# Editing an antibody against a ribonuclease P protein

An asparagine in a surface loop is the landmark of this site on the ribonuclease P protein component from Poribacteria bacterium. The starting antibody Fv meets it with tyrosines, while also reaching a lysine and a glutamate on a nearby helix. All structures and binding effects described here are computed predictions rather than measurements.

Target sequence: MKYEKIRRGWQFEKVYKEGSKYSDDLFVLYALPNNTKEVRIGLTVTKKIGKSVQRNRIKRLIREAIRLTDGILPGNDIVVVARKSSAKLKCYQVKNSLNQLLRRAKLIET

Starting Fv: VH: QVQLVQSGAEVKKPGSSVKVSCKASGYTFTNYIINWVRQAPGQGLEWMGRVIVNRGFTDYAEKFKKRVTITADKSTSTAYMELSSLRSEDTAVYYCARAPLGHFDFDYWGQGTLVTVSS VL: EIVLTQSPDFQSVTPKEKVTITCSANSALYYMYWYQQKPDQSPKLWVHGTNKLASGVPSRFSGSGSGTDFTLTINSLEAEDAATYYCHHVGSLPFTFGGGTKVEIK

In silico complex, binder last:
């Protein structure tokens, strides 16, 4: 699906400050209405997760999982924070986790 | 079962301060934002500010920013709004209202607290 | 700051007739909220997310609109609907309200 990126630090901070929070063993998802028709998505993968190659891999997996997710509710800023890094996770495993978090946030239909 | 119970009516002199309390029950206080809205007699609703309870962040309408302090006490599940340098035009019913984190709908409101400012 | 202008200020309407309340913003909004307030009572959330009825709100109510123009409609007025209705935005701080529309039974 089509979405915009959250790029600036103040945008991330607003979502962390005011957003709803949902988590599992792999991710923390924050969500906040943005008063536009857009879906905007930001990723946070800290150095605690691993080295640059591992962090970049998990970022790519998250982006691909979101691209394959249909029906994310418009008008929301979403920040995904990676909690665990694994080179052995596949896109469908990441997608399943993120979709469960999105459903708990009522950002996709059940 | 969700309740926001506010402190009783107050009569104040110009130049003094008032502190209104809002005690929450029946839900997890730290998962919500407490907003403060006032209504002068015969007038509409005026948003004053809010506290994001879990982290203590506040936002104030510019009109009130120099005179209002909004706080939350997690241990007692109570939010407070203090308005200083009171004037007669501050005579109003003051409401607290909650919204869940990540949401902006004020789904439950306190009963209101009448503050009367007169000489 | 975003200003919400409600119209009309006041309506006296025969039972069973349609009530239309408008809320115009000076800046584009994606979400609109509506609150009902009866005399000597706290406001109640009535419509959220522009068109979603709050719990317990009768289906004769509907919300609609986009951009700068939003509407609350009562398709067949009942006696218990006599109240003042306020629109509310969360587009930017401060989160202002419209001036209100008082609806009475004729």
């Amino acid at each position: 699906m089509k979405y915009e990126k959250i790029r600036r630090g103040w945008q991330f901070e607003k979502v962390y400050k005011e957003g709803s929070k949902y988590s599992d063993d792999l991710f923390v998802l924050y969500a906040l209405p943005n008063n536009t028709k857009e879906v905007r998505i930001g990723l946070t993968v800290t150095k605690k997760i691993g080295k640059s190659v591992q962090r970049n891999r998990i970022k790519r997996l998250i982006r691909e999982a979101i691209r394959l997710t249909d029906g994310i509710l418009p008008g929301n800023d979403i920040v995904v924070v990676a909690r665990k890094s694994s080179a052995k996770l596949k896109c469908y495993q990441v997608k399943n986790s993120l979709n469960q978090l999105l459903r708990r946030a009522k950002l996709i239909e059940t | 079962q969700v309740q926001l119970v506010q402190s009783g009516a107050e009569v104040k002199k110009p130049g003094s301060s008032v502190k209104v309390s809002c005690k929450a029950s029946g839900y997890t206080f730290t998962n919500y934002i407490i907003n403060w809205v006032r209504q002068a007699p015969g007038q509409g609703l005026e948003w004053m500010g809010r506290v994001i309870v879990n982290r203590g962040f506040t936002d104030y309408a510019e009109k009130f920013k120099k005179r209002v302090t909004i706080t939350a006490d997690k241990s007692t599940s109570t939010a407070y709004m203090e308005l200083s340098s009171l004037r007669s035009e501050d005579t109003a019913v003051y409401y607290c209202a909650r919204a869940p984190l990540g949401h902006f709908d004020f789904d439950y409101w306190g009963q209101g607290t009448l503050v009367t400012v007169s000489s | 700051e975003i200003v919400l202008t409600q119209s009309p200020d006041f309506q006296s309407v025969t039972p069973k007739e349609k009530v239309t309340i408008t809320c115009s913003a000076n800046s584009a909004l994606y979400y609109m909220y509506w609150y009902q307030q009866k005399p000597d009572q706290s406001p109640k959330l009535w419509v959220h997310g522009t068109n979603k009825l709050a719990s317990g709100v009768p289906s004769r109510f509907s919300g609609s609109g986009s951009g700068t123009d939003f509407t609350l409609t009562i398709n067949s007025l009942e006696a218990e609907d006599a109240a003042t209705y306020y629109c509310h935005h969360v587009g930017s701080l401060p989160f202002t309200f419209g001036g209100g529309t008082k609806v009475e039974i004729k």

Numbering runs sequentially along each chain, not by an antibody scheme. The baseline is the best design so far, and each mutant is built from it.

At the start, light-chain Tyr30 and Tyr31 in CDR-L1 cover the target's Asn35, neighboring Pro33, Thr36 and Lys37, and the Pro74–Gly75 loop. On the helix, heavy-chain Ile52 and Phe57 rest against target Lys17, which pairs with heavy-chain Asp59. Heavy-chain Arg50 forms a salt bridge with target Glu18 but also sits near the positive charge of Lys17.

## Heavy-chain L101K, light-chain Y31R/G91Y

Binding-wise, this mutant is predicted to be severely impaired. In the baseline, heavy-chain Leu101 in CDR-H3 leans on target Glu18. Light-chain Tyr31 packs and hydrogen-bonds around the target's Asn35 and Gly75, while light-chain Gly91 in CDR-L3 grazes Asn35. The mutant has no reliable pose, so no single edit can be blamed.

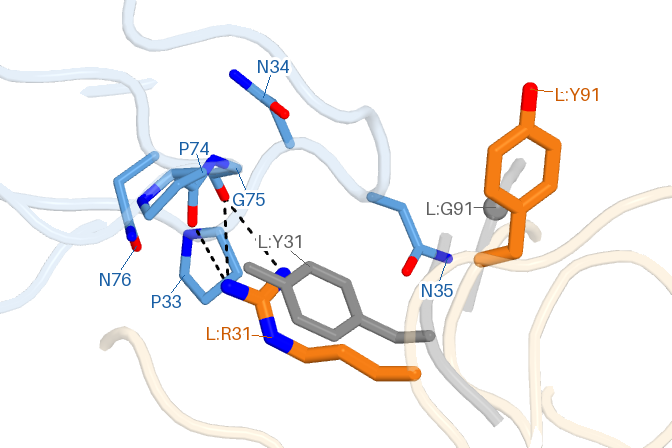
Light-chain Y31R/G91Y near target Pro33, Asn35 and Gly75, with old side chains gray, new ones orange and target residues blue. Here and below, any dashes link polar atoms that lie close in one sampled model; the description keeps to bonds found in a majority of the models.

## Heavy-chain R55L, light-chain S92G

The modelled interface is much less stable after these edits. Heavy-chain Arg55 in CDR-H2 only brushes target Tyr16 and Lys17, and light-chain Ser92 in CDR-L3 has no lasting contact. Leucine removes a charge and glycine may loosen a loop, but such sparse contacts do not explain why the pose becomes uncertain.

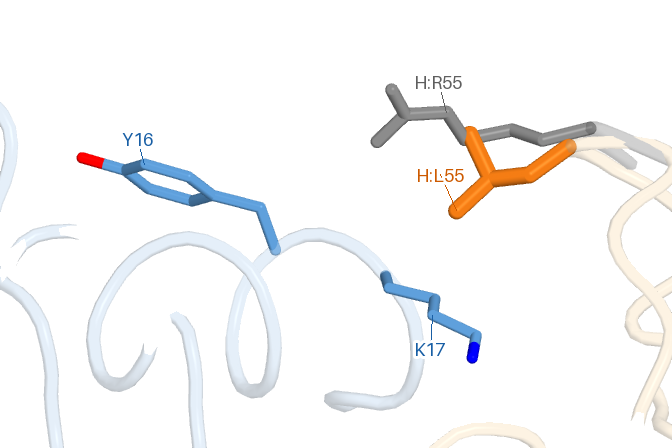
Heavy-chain R55L, laid onto the baseline pose, beside target Tyr16 and Lys17.

## Light-chain L29M/Y30F

L29M/Y30F is likely a wash for predicted binding. Light-chain Met29 skims target Asn35 as leucine did. Phe30 keeps the tyrosine's backbone hydrogen bond with Asn35 and its packing across both target loops, suggesting that the ring matters more than the hydroxyl. Light-chain Tyr31 gains a hydrogen bond to the target's Pro74 backbone, with no net benefit. The starting design remains the baseline.

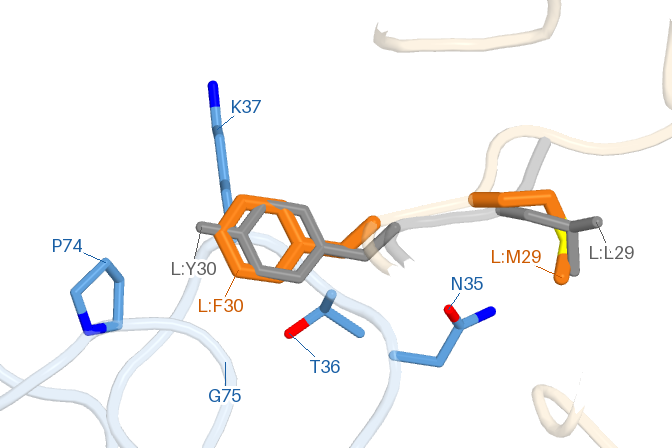
Light-chain L29M/Y30F against target Asn35, Thr36, Lys37, Pro74 and Gly75.

## Heavy-chain R55Q/D59W

Applied to the baseline, R55Q/D59W strongly disfavors predicted binding. No dependable pose emerges. Tryptophan cannot reproduce the salt bridge from heavy-chain Asp59 to target Lys17, and its bulk may crowd CDR-H2. However, this is also another unfavorable mutant lacking Arg55, so either edit could be responsible.

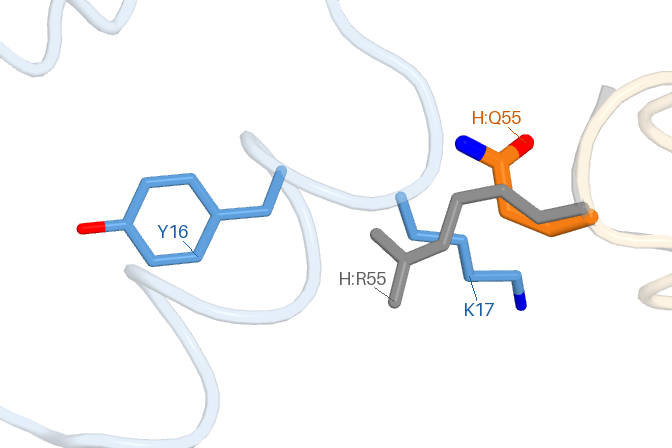
Heavy-chain R55Q, overlaid on the baseline pose, near target Tyr16 and Lys17.

## Light-chain Y31R/G91Y

Predicted binding improves, and this mutant becomes the baseline. Light-chain Arg31 keeps the packing on target Pro33 and Gly75 and the hydrogen bond to the Gly75 backbone. It gives up Asn35 and bonds to the backbone of Asn34, while light-chain Tyr91 now packs against Asn35. Arginine plausibly suits this spot because its long stem can lie along the loop while its tip donates hydrogen bonds to backbone carbonyls.

The first mutant differs only by heavy-chain L101K, which is therefore harmful in that background.

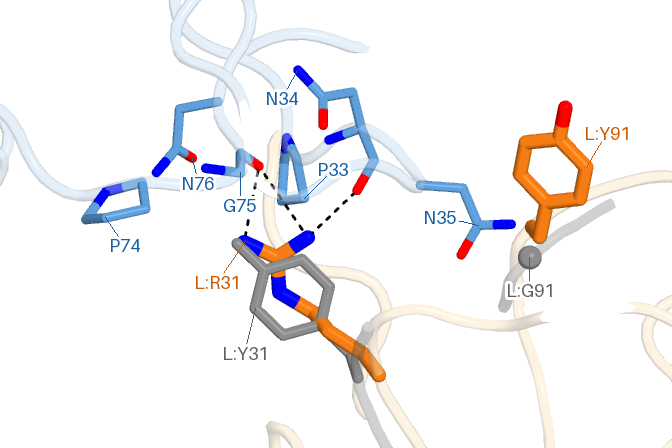
Light-chain Y31R/G91Y beside target Pro33, Asn34, Asn35 and Gly75.

## Heavy-chain F104L, light-chain T50V

The modelled interface is plausibly more stable, so both edits carry forward. Heavy-chain Phe104 in CDR-H3 touches target Glu18 and Leu32 in the baseline, whereas the smaller leucine holds no steady contact. Light-chain position 50 in CDR-L2 stays off the target as either threonine or valine. Light-chain Tyr91 gains a backbone hydrogen bond with target Lys14, hinting that any benefit is indirect.

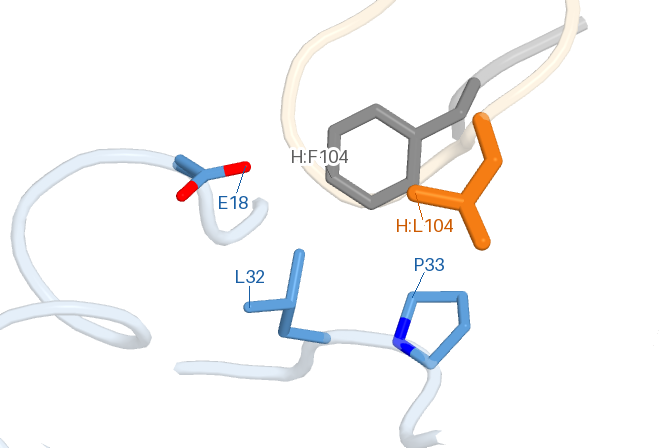
Heavy-chain F104L near target Glu18, Leu32 and Pro33.

## Heavy-chain N31D/F57T

N31D/F57T is likely a major setback for predicted binding. Heavy-chain Asn31 in CDR-H1 has no steady contact, but Phe57 lies against target Lys17. An aromatic face is a good partner for lysine's long side chain, and threonine offers far less surface. That loss may explain why the mutant cannot be placed with confidence, though the added charge could also contribute.

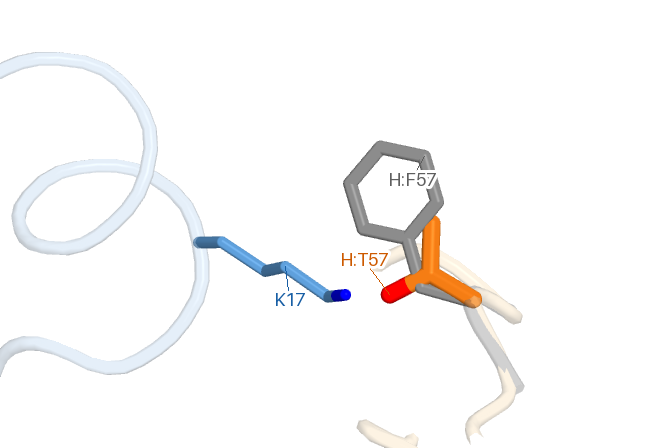
Heavy-chain F57T, superimposed on the baseline pose, next to target Lys17.

## Heavy-chain N54D/L101K/D105E

These edits favor predicted binding and give a new baseline. Heavy-chain Lys101 packs against target Glu18, as leucine did, and adds a hydrogen bond to the Lys17 backbone. Lysine offers both a hydrocarbon stem and a donor at its tip. Heavy-chain positions 54 and 105 make no steady contact before or after.

L101K is harmful in the first mutant, so its effect seems to depend on its surroundings, and it cannot take sole credit here.

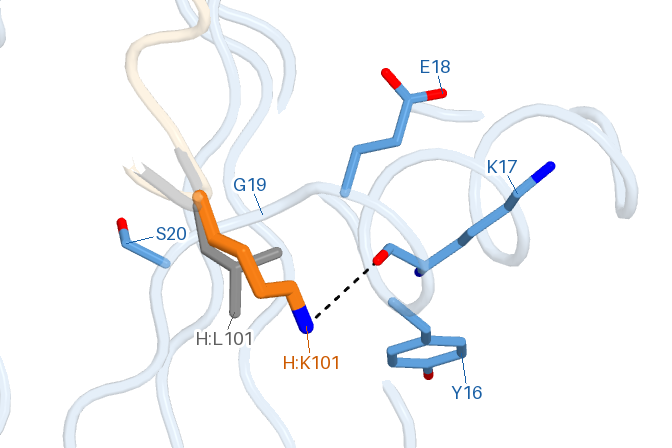
Heavy-chain L101K beside the target stretch from Tyr16 to Ser20.

## Heavy-chain L104Y, light-chain R31S/Y91T

In the prediction, binding is badly impaired. Heavy-chain Tyr104 gains a hydrogen bond to target Glu18, but light-chain Ser31 and Thr91 lose the loop contacts of their longer predecessors. The pose shifts. Heavy-chain Lys101 lets go of the helix, and light-chain Ala28 loses the backbone hydrogen bond it has with target Asn35 in the baseline. The new bond evidently cannot offset these losses.

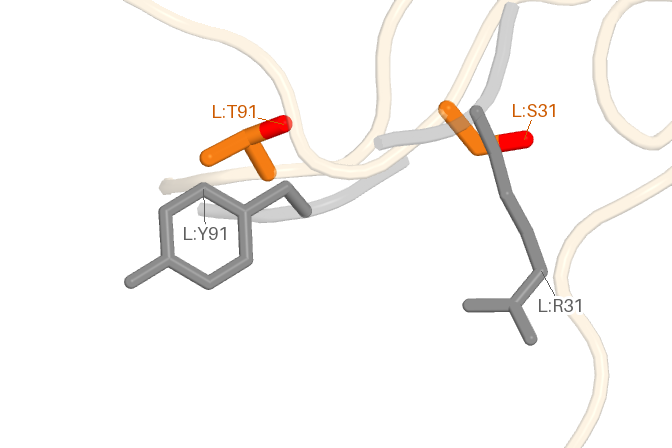
Light-chain R31S/Y91T, with the baseline binder laid onto the new pose and no target residue close enough to draw.

## Light-chain L29F/R31F

The computed interface is far less stable, and no trustworthy pose is found. Phenylalanine at light-chain position 31 cannot donate arginine's hydrogen bonds to the target's Asn34 and Gly75 backbone. Both tyrosine and arginine bond to Gly75, suggesting that this position needs a donor with reach. Phe29 also adds bulk where leucine only grazes target Asn35, which may disturb CDR-L1.

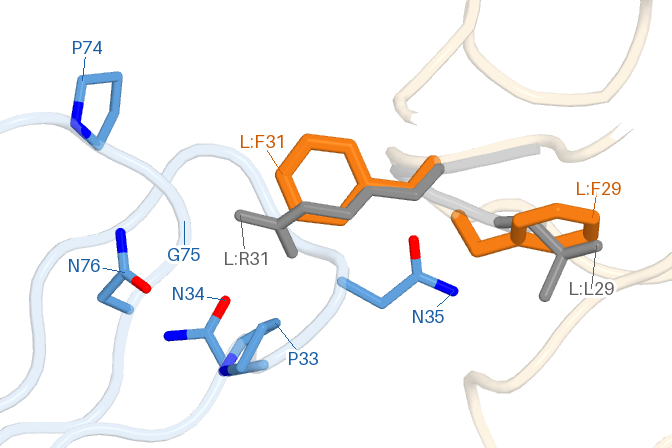
Light-chain L29F/R31F near target Pro33, Asn34, Asn35 and Gly75.

## Heavy-chain H103N, light-chain L29I

This pair is predicted to be a large setback. Heavy-chain position 103 in CDR-H3 has no steady contact either way, and light-chain Ile29 skims target Asn35 just as leucine does. Heavy-chain Arg50 gains packing on target Glu18, while light-chain Tyr30 slips off target Gly75. These small changes hardly explain the drop, although either edit might reshape its loop.

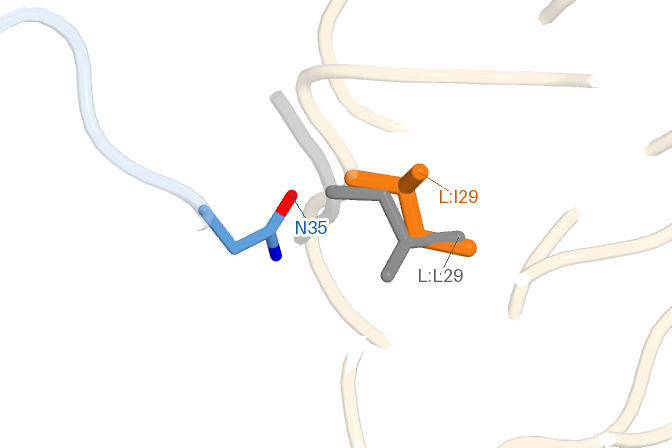
Light-chain L29I beside target Asn35.

## Heavy-chain G102K, light-chain Y30K

On the baseline, these edits sharply disfavor predicted binding and leave the pose unresolved. Heavy-chain Gly102 hydrogen-bonds to target Glu18 from backbone to backbone, a close approach that may leave no room for a side chain. Light-chain Lys30 replaces the ring spanning both target loops and could put a positive charge near target Lys37. Either change might suffice.

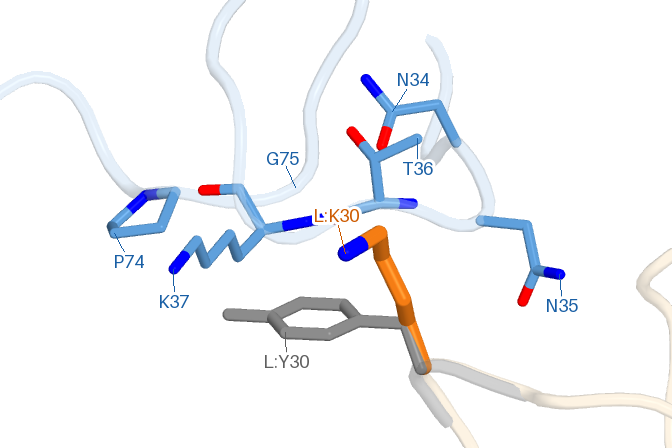
Light-chain Y30K, placed on the baseline pose, near target Asn35, Thr36, Lys37 and Gly75.

## Heavy-chain P100E, light-chain Y91G

Modelled binding is improved, and both edits join the baseline. Heavy-chain position 100 in CDR-H3 has no steady contact as proline or glutamate. Light-chain position 91 returns to glycine and only grazes target Asn35, so the tyrosine's packing is dispensable here.

Target Lys17 loses its salt bridge with heavy-chain Asp59, but also its like-charge encounter with heavy-chain Arg50. Relief of that repulsion may help, as may a CDR-H3 freed from proline's constraint.

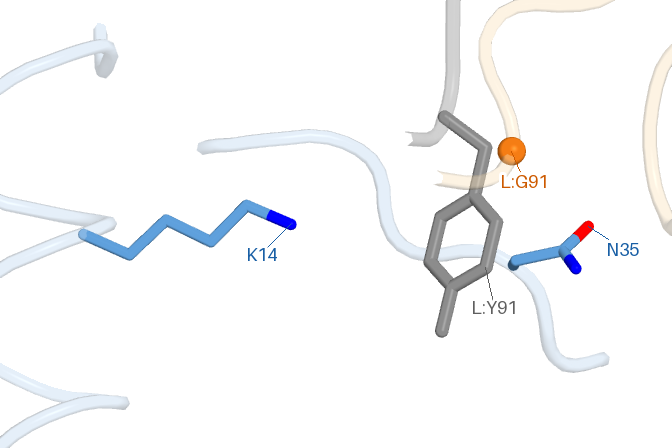
Light-chain Y91G with target Lys14 and Asn35.

## Heavy-chain L104F, light-chain Y30F

The modelled interface is about as stable as before, and the baseline stays. Heavy-chain Leu104 by now rests on target Pro33, and phenylalanine extends that contact to Leu32 without evident gain. Light-chain Phe30 again preserves the tyrosine's contacts, supporting the view that its hydroxyl is optional.

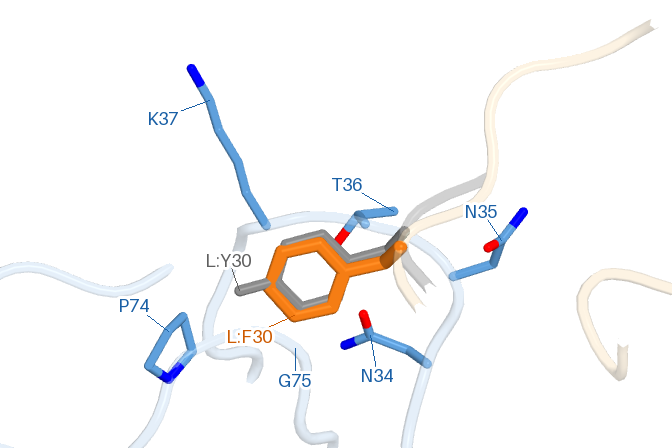
Light-chain Y30F against target Asn35, Thr36, Lys37, Pro74 and Gly75.

## Heavy-chain K101T, light-chain A28T

These edits are likely a serious setback for predicted binding. Heavy-chain Thr101 only brushes target Glu18, Gly19 and Ser20, apparently too short to keep lysine's packing and its bond to the Lys17 backbone. Light-chain Thr28 retains the backbone hydrogen bond with target Asn35, but light-chain Tyr30 loses target Pro74. Heavy-chain Arg55 gains packing on target Lys17 and bonds to the Tyr16 and Lys17 backbone, without rescuing the mutant.

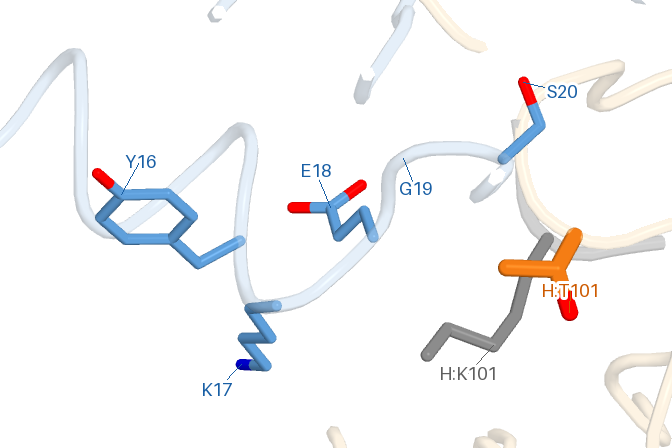
Heavy-chain K101T beside target Lys17, Glu18, Gly19 and Ser20.

## The resulting design

The best design is the baseline established by P100E and Y91G. It carries heavy-chain N54D/P100E/L101K/F104L/D105E and light-chain Y31R/T50V. Its modelled interface is confident, and it is predicted to bind far better than the start.

Final Fv: VH: QVQLVQSGAEVKKPGSSVKVSCKASGYTFTNYIINWVRQAPGQGLEWMGRVIVDRGFTDYAEKFKKRVTITADKSTSTAYMELSSLRSEDTAVYYCARAEKGHLEFDYWGQGTLVTVSS VL: EIVLTQSPDFQSVTPKEKVTITCSANSALYRMYWYQQKPDQSPKLWVHGVNKLASGVPSRFSGSGSGTDFTLTINSLEAEDAATYYCHHVGSLPFTFGGGTKVEIK

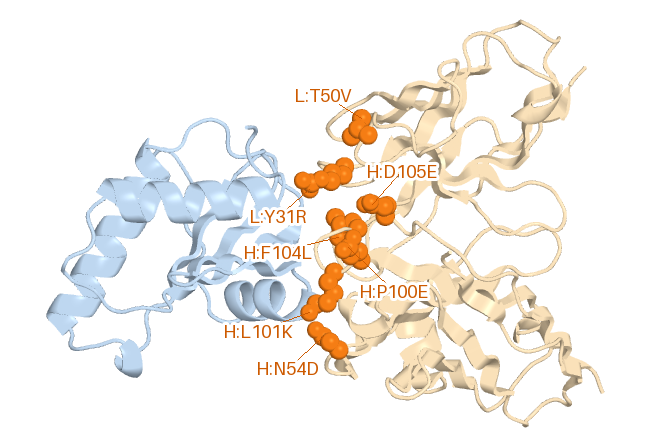
The final complex, with the target pale blue, the binder pale orange and side chains that differ from the start as orange spheres.

## What this target wants

Around target Asn35 and Gly75, the predictions favor an aromatic ring at light-chain position 30, either tyrosine or phenylalanine. Light-chain position 31 appears to need a long side chain that donates hydrogen bonds, with arginine in the best design. The backbones of light-chain residues 28 and 30 hold Asn35, and position 91 can remain glycine.

At target Lys17 and Glu18, the predictions favor keeping heavy-chain Ile52 and Phe57 for packing, Arg50 for its salt bridge and Gly102 for close backbone contact. Heavy-chain position 101 suits a long side chain, with lysine favored only in some backgrounds. Leucine or phenylalanine at heavy-chain position 104 covers target Pro33.

The predictions argue against shortening these contact residues at light-chain 31 or heavy-chain 57 and 101, and against lysine at light-chain 30 or heavy-chain 102. Lightly engaged positions, including heavy-chain Arg55 and light-chain Leu29, also deserve caution. Because every mutant combines edits, these preferences remain inferences.